# Reading a helical minibinder on a lysozyme-inhibitor surface, replacement by replacement

The surface covered here is a mixed patch: one stretch of target helix lined with small and polar residues, beside strands that present an exposed phenylalanine, with loops around the edges. It belongs to an alphaproteobacterial membrane-bound lysozyme inhibitor of c-type lysozyme, and the binder is an 88-residue minibinder made of helices. Every structure and outcome below was computed, not measured, so real binding could turn out differently.

Target sequence: MRKAGILAIFGALMPLSAAGDVASASARAQQRDFDASMVVRCAQNPGETLVPCEASVARVPPTAAVVVRFPSGFARTLTFSAGDFLRGNATMSGVGRDTDWRLEGGTYHVRVDDQRFEIPEALVTGD

Starting binder, the first parent sequence: QRRRRRLRRQFRQALRNFRRIDQFLERFIQRARRRGRVRTQKYRDARNVQRDLRFSLRRYENDPNPDNVREFIDDANGFREYYDYFTQ

Co-folded model of the target and the binder:
């Protein structure tokens, strides 16, 4: 079993308090504590065709954090709450905050800046 | 008051994480420039992440409210997934 020593070091930088705000879906995802994984469609750059990408989800109802890994190895976390897309991690900037989303046919179509994602609603909710 | 002190400690830790990340990305970006490797995916990603993290901190500084604080904390702590990407 591969050691999580580096992850444990970063995990130690997280608050260790048992109360409050640390129980979020984002915190579970940062600790790689996922409920499910599947292949989704995503595109990392403008004009690229959607391709298979690995997605893993951590759920703390009514929230979910979906970590999507592009073929390049770069990953983005998409956060959902009560059926709505809220934000992507580390890139939820306000300057030209450039996100758009819709839920159509059981699939979230999400754009964060130049990146595009198709996330099954069932992955977010856990059906 | 106890909740306020906890949030301040979390923010200070996030700010330390941000500084470490920002310095790492700056060194990565400068190394790529010296080597002429500025059309790569990793270079583009490094520029984008650094810009967005700096903006997240700036948004908090311009409008210090609990939501912006929590968002910055999440952004700074979420970089762990990117660190392995940039060091491969």
């Amino acid at each position: 079993m591969r050691k999580a020593g580096i992850l444990a070091i970063f995990g130690a930088l997280m608050p260790l308090s048992a109360a409050g705000d640390v129980a979020s879906a984002s915190a579970r995802a940062q600790q790689r504590d996922f409920d499910a994984s599947m292949v989704v469609r995503c595109a990392q750059n403008p004009g690229e065709t959607l391709v298979p990408c690995e997605a893993s989800v951590a759920r703390v109802p009514p929230t979910a954090a979906v970590v999507v890994r592009f073929p390049s190895g770069f990953a983005r976390t998409l956060t959902f709450s009560a059926g709505d897309f809220l934000r992507g991690n580390a890139t939820m900037s306000g300057v030209g905050r450039d996100t758009d989303w819709r839920l159509e046919g059981g699939t979230y179509h999400v754009r964060v800046d130049d990146q595009r994602f198709e996330i099954p609603e069932a992955l977010v909710t856990g059906d | 008051q106890r909740r306020r002190r906890r949030l301040r400690r979390q923010f200070r830790q996030a700010l330390r994480n941000f500084r470490r990340i920002d310095q790492f990305l700056e060194r990565f970006i400068q190394r790529a420039r010296r080597r002429g490797r500025v059309r790569t995916q990793k270079y583009r990603d490094a520029r984008n992440v650094q810009r967005d993290l700096r903006f997240s901190l700036r948004r908090y500084e311009n409008d210090p409210n609990p939501d912006n604080v929590r968002e910055f904390i999440d952004d700074a702590n979420g970089f762990r997934e990117y660190y392995d990407y940039f060091t491969q």

In the starting model, binder helices 2 and 3 do the touching. Target Phe74 sits near the middle, contacted by the binder's Asp45, Val49, Tyr82 and Tyr85. Around it, the binder's Gln41 hydrogen-bonds to target Asn45, its Asp75 to the backbone of target Ala90, and its Arg80 to the backbone of target Gln30. Binder Glu71 forms a salt bridge with target Arg97. Binder helix 1 makes no steady contact at the positions examined below.

## Arg3Lys, Asp45Ala and Asp74Glu

This triple variant was predicted to be strongly harmful, so the parent sequence stayed. Arg3 had no steady contact and Asp74 only grazed target Gln30 and Arg87, but Asp45 hydrogen-bonded to target Gln44 and lay against target Phe74. Alanine cannot make that side-chain hydrogen bond, which may have contributed. The model gave no reliable placement for the variant, and the three replacements cannot be separated.

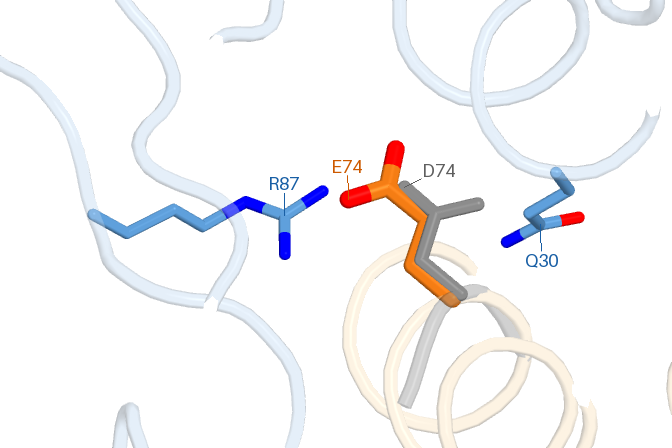
Close-up of Asp74Glu with the variant laid onto the earlier design's pose: old side chain gray, new one orange, target Gln30 and Arg87 blue. Each close-up shows one of several predicted models, with close polar atoms joined by dashes; a bond that most other predictions lack is treated as absent in the text.

## Leu53Val

Shortening this helix 2 side chain was predicted to be harmless, with no clear gain, and the parent sequence was kept. Leu53 had only grazed target Ala90, and Val53 had no steady contact at all. Little was there to lose, which probably explains the flat result, although the modelled pose did shift.

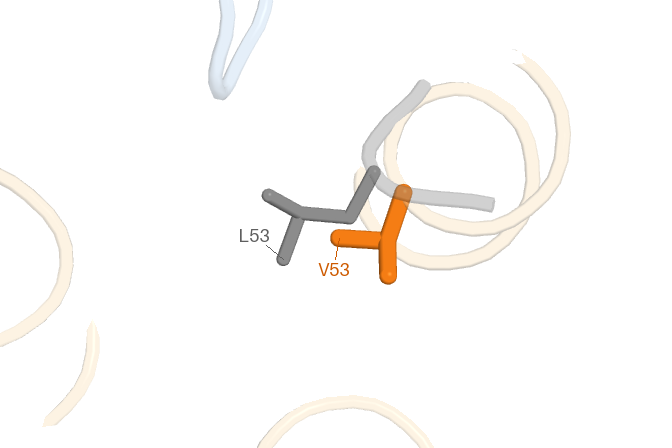
Close-up of Leu53Val, with the old binder laid onto the new pose; no target residue is close enough to be drawn.

## Asp75Leu and Asn77Met

Together, these helix 3 replacements were predicted to be harmful, and the parent sequence stood. Asp75 had used its side chain to hydrogen-bond to the backbone of target Ala90. Leu75 still touched Ala90 and added target Thr91, but a hydrocarbon side chain cannot replace the hydrogen bond, a likely part of the cost. Asn77 had lightly touched target Gln30, and Met77 found no steady partner. The binder also settled in a different pose, so the blame cannot be divided.

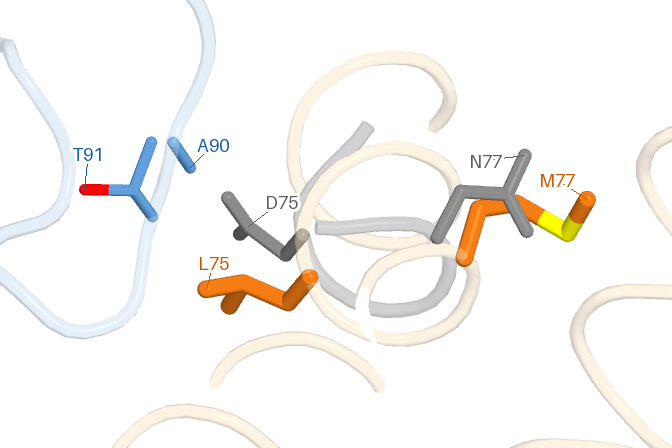
Close-up of Asp75Leu and Asn77Met, with the old binder laid onto the new pose and target Ala90 and Thr91 drawn.

## Gln10Met, Arg20Ile and Arg44Gln

The prediction for this variant was strongly harmful, leaving the parent sequence in place. Gln10 and Arg20, both on helix 1, had no steady target contact, and Arg44 on helix 2 merely brushed target Asn45. No dependable pose came out of the model. The earlier contacts therefore do not explain so large a drop, nor show which replacement caused it.

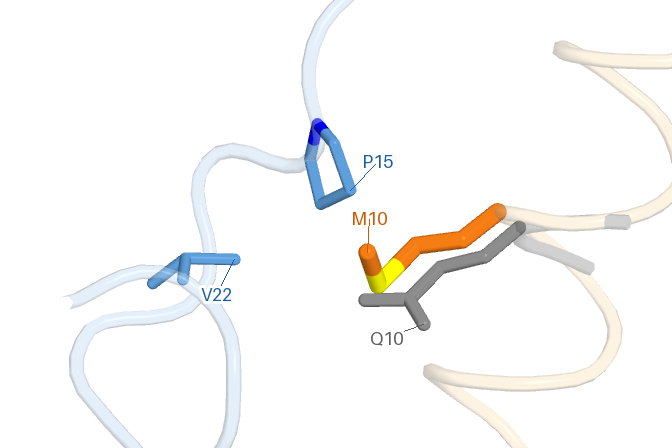
Close-up of Gln10Met, with the variant laid onto the earlier design's pose and target Pro15 and Val22 drawn.

## Asn17Tyr

This single replacement on helix 1 was predicted to be harmful, and the parent sequence was retained. Asn17 had no steady contact, whereas Tyr17 reached target Phe10 and Leu13. Elsewhere, binder Asp52 gained a hydrogen bond to the backbone of target Ser93 and moved away from the like charge of target Asp113, while binder Tyr82 hydrogen-bonded to target Thr91. On paper these are gains, so the contacts do not account for the result. A longer contact list is not always a better prediction.

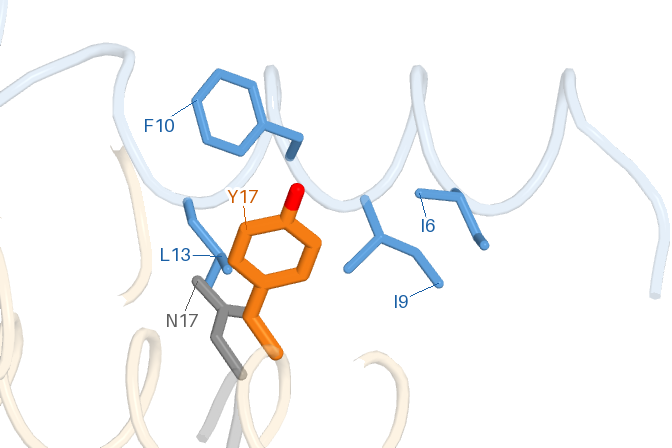
Close-up of Asn17Tyr, with target Ile6, Ile9, Phe10 and Leu13 drawn.

## Gln10Glu, Val49Ala and Arg59Met

As a set, these were predicted to be strongly harmful; the parent sequence did not change. Val49, on helix 2, had rested against target Phe74. Alanine offers less hydrophobic surface there, a plausible contributor. Gln10 had no steady contact, and Arg59 only skimmed target Ser93 and Gly94. With no trustworthy pose for the variant, the role of each replacement remains open.

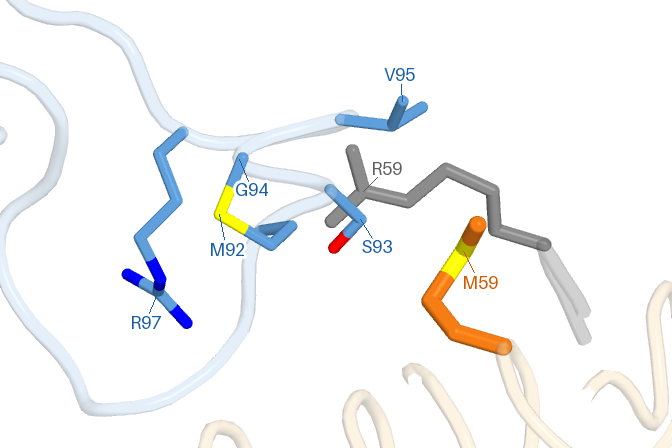
Close-up of Arg59Met, with target Met92, Ser93, Gly94, Val95 and Arg97 drawn.

## Arg3Lys, Gln10Arg and Tyr83Phe

This trio was predicted to be harmless, neither better nor worse in any clear way, and the parent sequence remained. None of the three positions had a steady target contact before or after, which fits the neutral outcome. The pose shifted all the same.

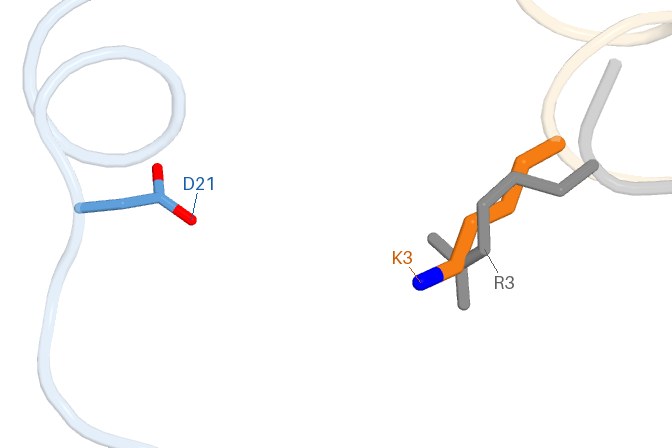
Close-up of Arg3Lys, with target Asp21 drawn.

## Arg44Lys

Swapping one positive side chain for another was predicted to be harmless, and the parent sequence was carried on. Both Arg44 and Lys44 lay at the margin of the interface, lightly touching target Asn45. The preserved charge and slight contact probably explain the small effect. In the shifted pose, binder Asp52 also touched target Ala90, and binder Glu71 formed a salt bridge with target Arg87, without a clear predicted benefit.

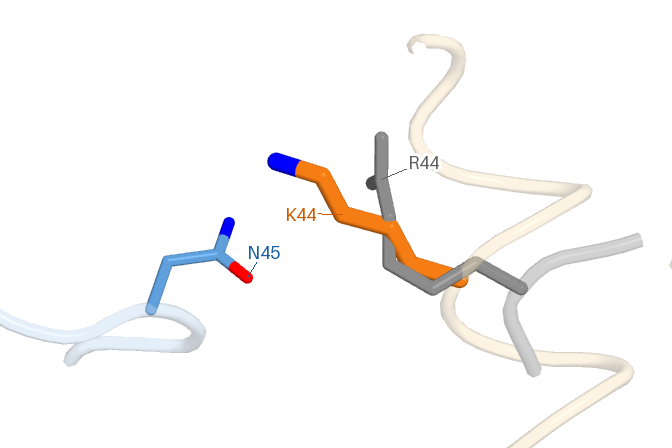
Close-up of Arg44Lys, with target Asn45 drawn.

## Glu81Leu and Tyr82Met

This helix 3 pair was predicted to be strongly helpful and became the new parent sequence. Glu81 had only grazed target Arg32. Leu81 lay against target Ala29, Gln30, Arg32 and Val67, and its backbone hydrogen-bonded to target Arg69. Met82 kept the Phe74 contact of Tyr82 but lost the one to target Ala90. Leucine's hydrophobic side chain probably suited Ala29 and Val67 better than a charged one, though the pair was not split. Binder Glu71 also gained a salt bridge with target Arg87.

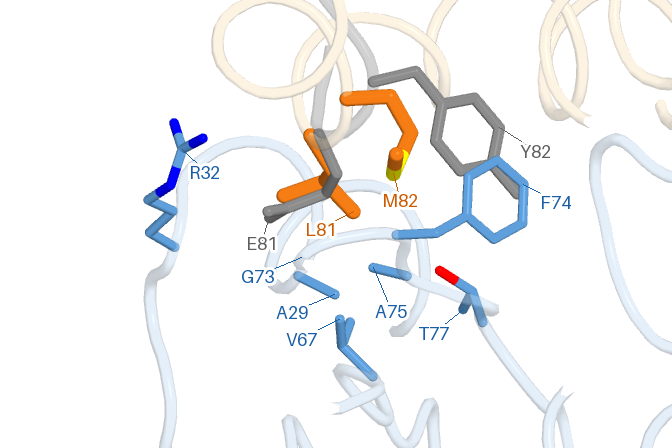
Close-up of Glu81Leu and Tyr82Met, with target Ala29, Arg32, Val67, Gly73, Phe74, Ala75 and Thr77 drawn.

## Val49Leu

Tested alone, this replacement was predicted to be strongly harmful, so the parent sequence with Leu81 and Met82 stayed. Val49 had packed against target Phe74; Leu49 lost that contact and only skimmed target Ala90. The larger side chain probably fitted poorly. Binder Leu81 also lost target Ala29, while a like-charge approach between binder Arg59 and target Arg97 disappeared.

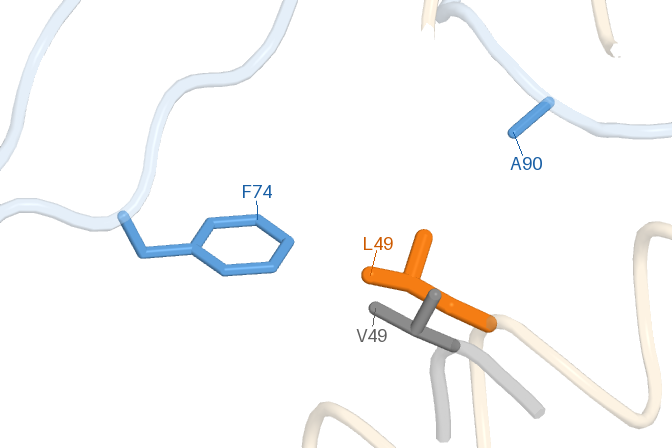
Close-up of Val49Leu, with target Phe74 and Ala90 drawn.

## Asp52Phe and Tyr85Met

The double variant was predicted to be strongly harmful, and the parent sequence held. Asp52 had touched target Ala90, Thr91 and Met92, with its side chain hydrogen-bonded to the backbone of Thr91. Tyr85 had covered target Ser72, Gly73 and Phe74. Phenylalanine cannot make the side-chain hydrogen bond, and methionine is not aromatic; either loss could matter. No reliable pose was available to tell them apart.

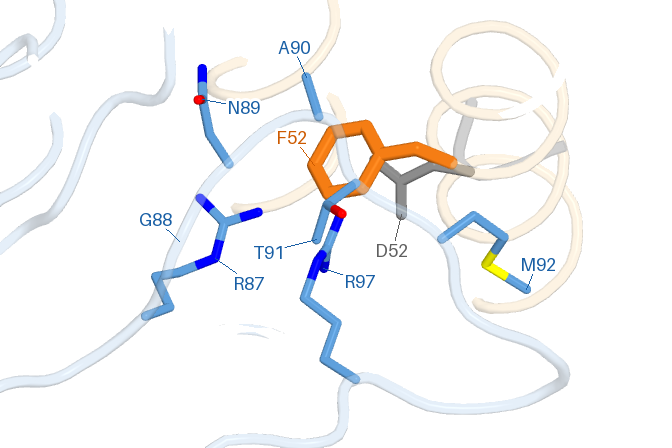
Close-up of Asp52Phe, with the variant laid onto the earlier design's pose and target Arg87, Gly88, Asn89, Ala90, Thr91, Met92 and Arg97 drawn.

## Gln41His and Tyr85Ser

This pair, too, was predicted to be strongly harmful, with the parent sequence unchanged. Gln41 had touched target Gln44 and hydrogen-bonded to target Asn45, while Tyr85 had covered Ser72, Gly73 and Phe74. Serine is far smaller than tyrosine and has no ring to set against Phe74, a probable factor. The model was again unsure of the pose, and the share due to histidine is unknown.

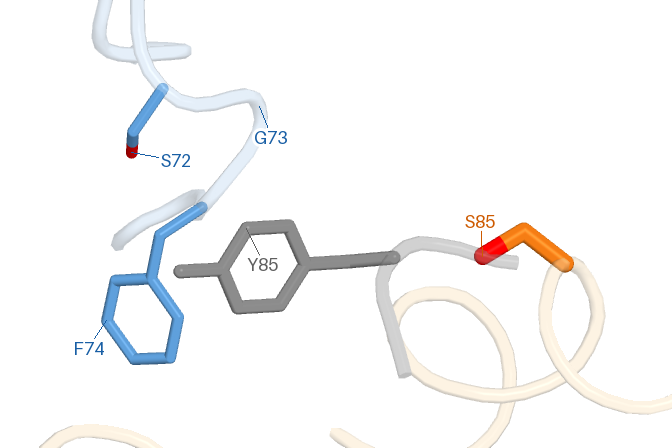
Close-up of Tyr85Ser, with the variant laid onto the earlier design's pose and target Ser72, Gly73 and Phe74 drawn.

## Tyr85Asn

With nothing else altered, this replacement was predicted to be strongly harmful, and the parent sequence was kept. It isolates position 85: tyrosine had covered target Ser72, Gly73 and Phe74, and asparagine is smaller, more polar and not aromatic. Losing that broad ring is the likeliest reason, although the variant's own contacts could not be modelled with confidence.

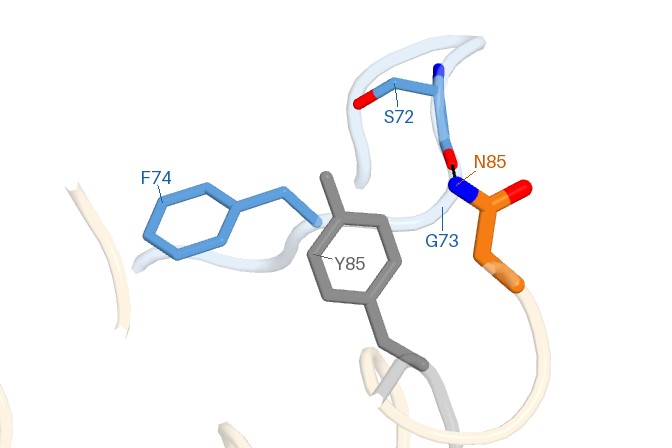
Close-up of Tyr85Asn, with target Ser72, Gly73 and Phe74 drawn.

## Met82Asn

This single replacement was predicted to be helpful and gave a new parent sequence. Met82 had touched only target Phe74. Asn82 kept that contact, added target Ala75, and hydrogen-bonded through its side chain to the Ala75 backbone. That bond, unavailable to methionine's side chain, probably helped. The shifted pose gave up a salt bridge between binder Asp74 and target Arg87, but also relieved the like charges of binder Arg59 and target Arg97.

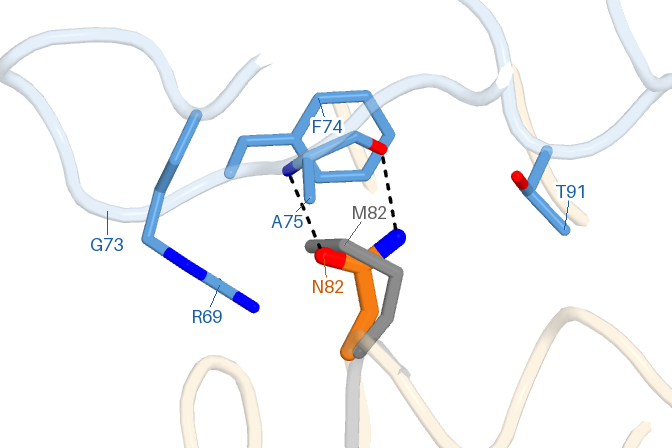
Close-up of Met82Asn, with target Arg69, Gly73, Phe74, Ala75 and Thr91 drawn.

## Asn48Leu, Arg70Gln and Asp74Ile

This combination was predicted to be helpful and was taken forward as the parent sequence. Asn48 had no steady contact, whereas Leu48 packed against target Phe74. Position 70 exchanged target Ala19 for Ala23. Ile74 gained contact with target Ser26 and kept the backbone hydrogen bond to target Gln30 that Asp74 had made. Added hydrophobic contact at Phe74 may explain part of the gain, but the three were not tested apart.

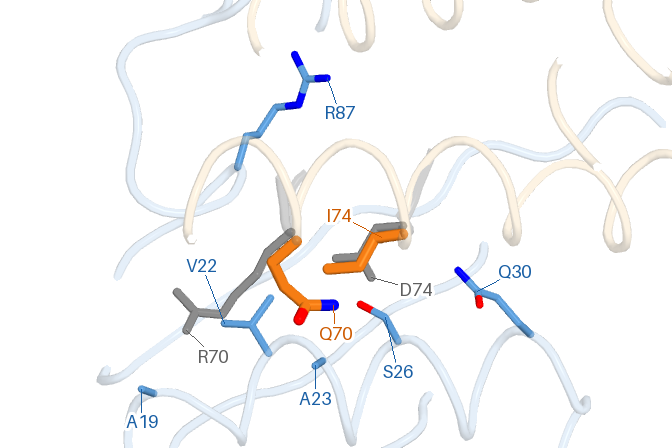
Close-up of Asp74Ile and Arg70Gln, with target Ala19, Val22, Ala23, Ser26, Gln30 and Arg87 drawn.

## Arg3Phe, Val49Thr and Asn82Glu

The three together were predicted to be strongly harmful, and the parent sequence was not replaced. Phe3 found no steady contact. Thr49 only skimmed target Phe74, which Val49 had packed against. Glu82 hydrogen-bonded to target Thr91 but lost the bond to the Ala75 backbone. Binder Leu48 also lost Phe74, Asp52 its salt bridge with target Arg76, and Arg80 its hydrogen bond to the Gln30 backbone. These combined losses probably outweighed the new contacts, with no single culprit identified.

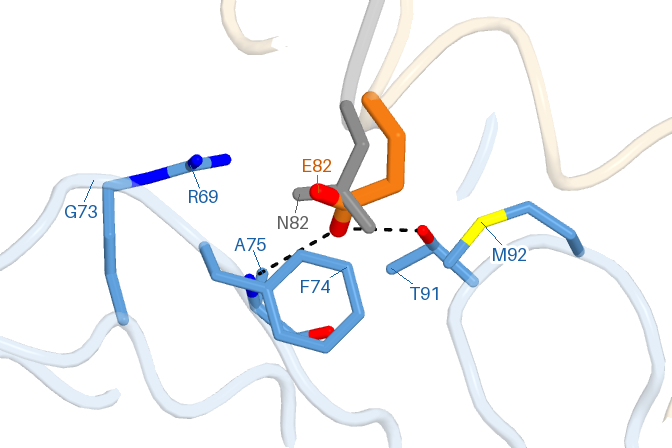
Close-up of Asn82Glu, with target Arg69, Gly73, Phe74, Ala75, Thr91 and Met92 drawn.

## The best design overall

The best prediction belonged to the variant that added Leu48, Gln70 and Ile74 to Leu81 and Asn82. It was predicted to be far better than the starting binder, with a confidently modelled interface.

Final binder sequence: QRRRRRLRRQFRQALRNFRRIDQFLERFIQRARRRGRVRTQKYRDARLVQRDLRFSLRRYENDPNPDNVQEFIIDANGFRLNYDYFTQ

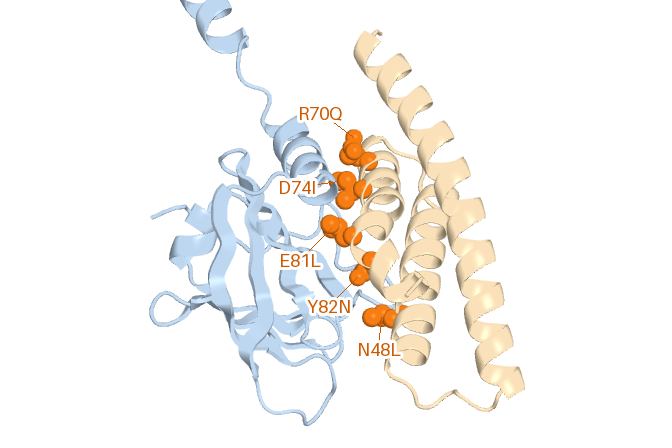
The whole final complex, with the target pale blue, the binder pale orange, and the side chains that differ from the start shown as orange spheres.

## What this target wants from a binder

The predictions favor building around target Phe74. Tyrosine at binder position 85 has the clearest support: asparagine alone was predicted to be strongly harmful, and methionine and serine failed in combinations. Valine suits position 49; leucine alone was strongly harmful, while alanine and threonine appeared only in failing groups. Leucine at 48 looks useful, but it arrived with two other replacements.

Beside Phe74, position 82 favors a side chain that can hydrogen-bond to the Ala75 backbone. Asparagine improved on methionine there by itself, while glutamate's failure came in company. Toward the target helix and Val67, the predictions favor hydrophobic leucine at 81 and isoleucine at 74, both supported only by grouped replacements.

Polar partners matter at the edges. Keeping Gln41, Asp45, Asp52, Asp75 and Arg80 preserves modelled hydrogen bonds or salt bridges, though none of these positions was tested alone. Positions 44 and 53 tolerated conservative changes, and positions 3, 10 and 83 tolerated one mild set.

What to avoid, on these predictions, is resizing Val49, removing the ring at 85, or trading a working polar contact for grease. Adding aromatic bulk on helix 1 is also doubtful, since Tyr17 gained contacts and still fared worse.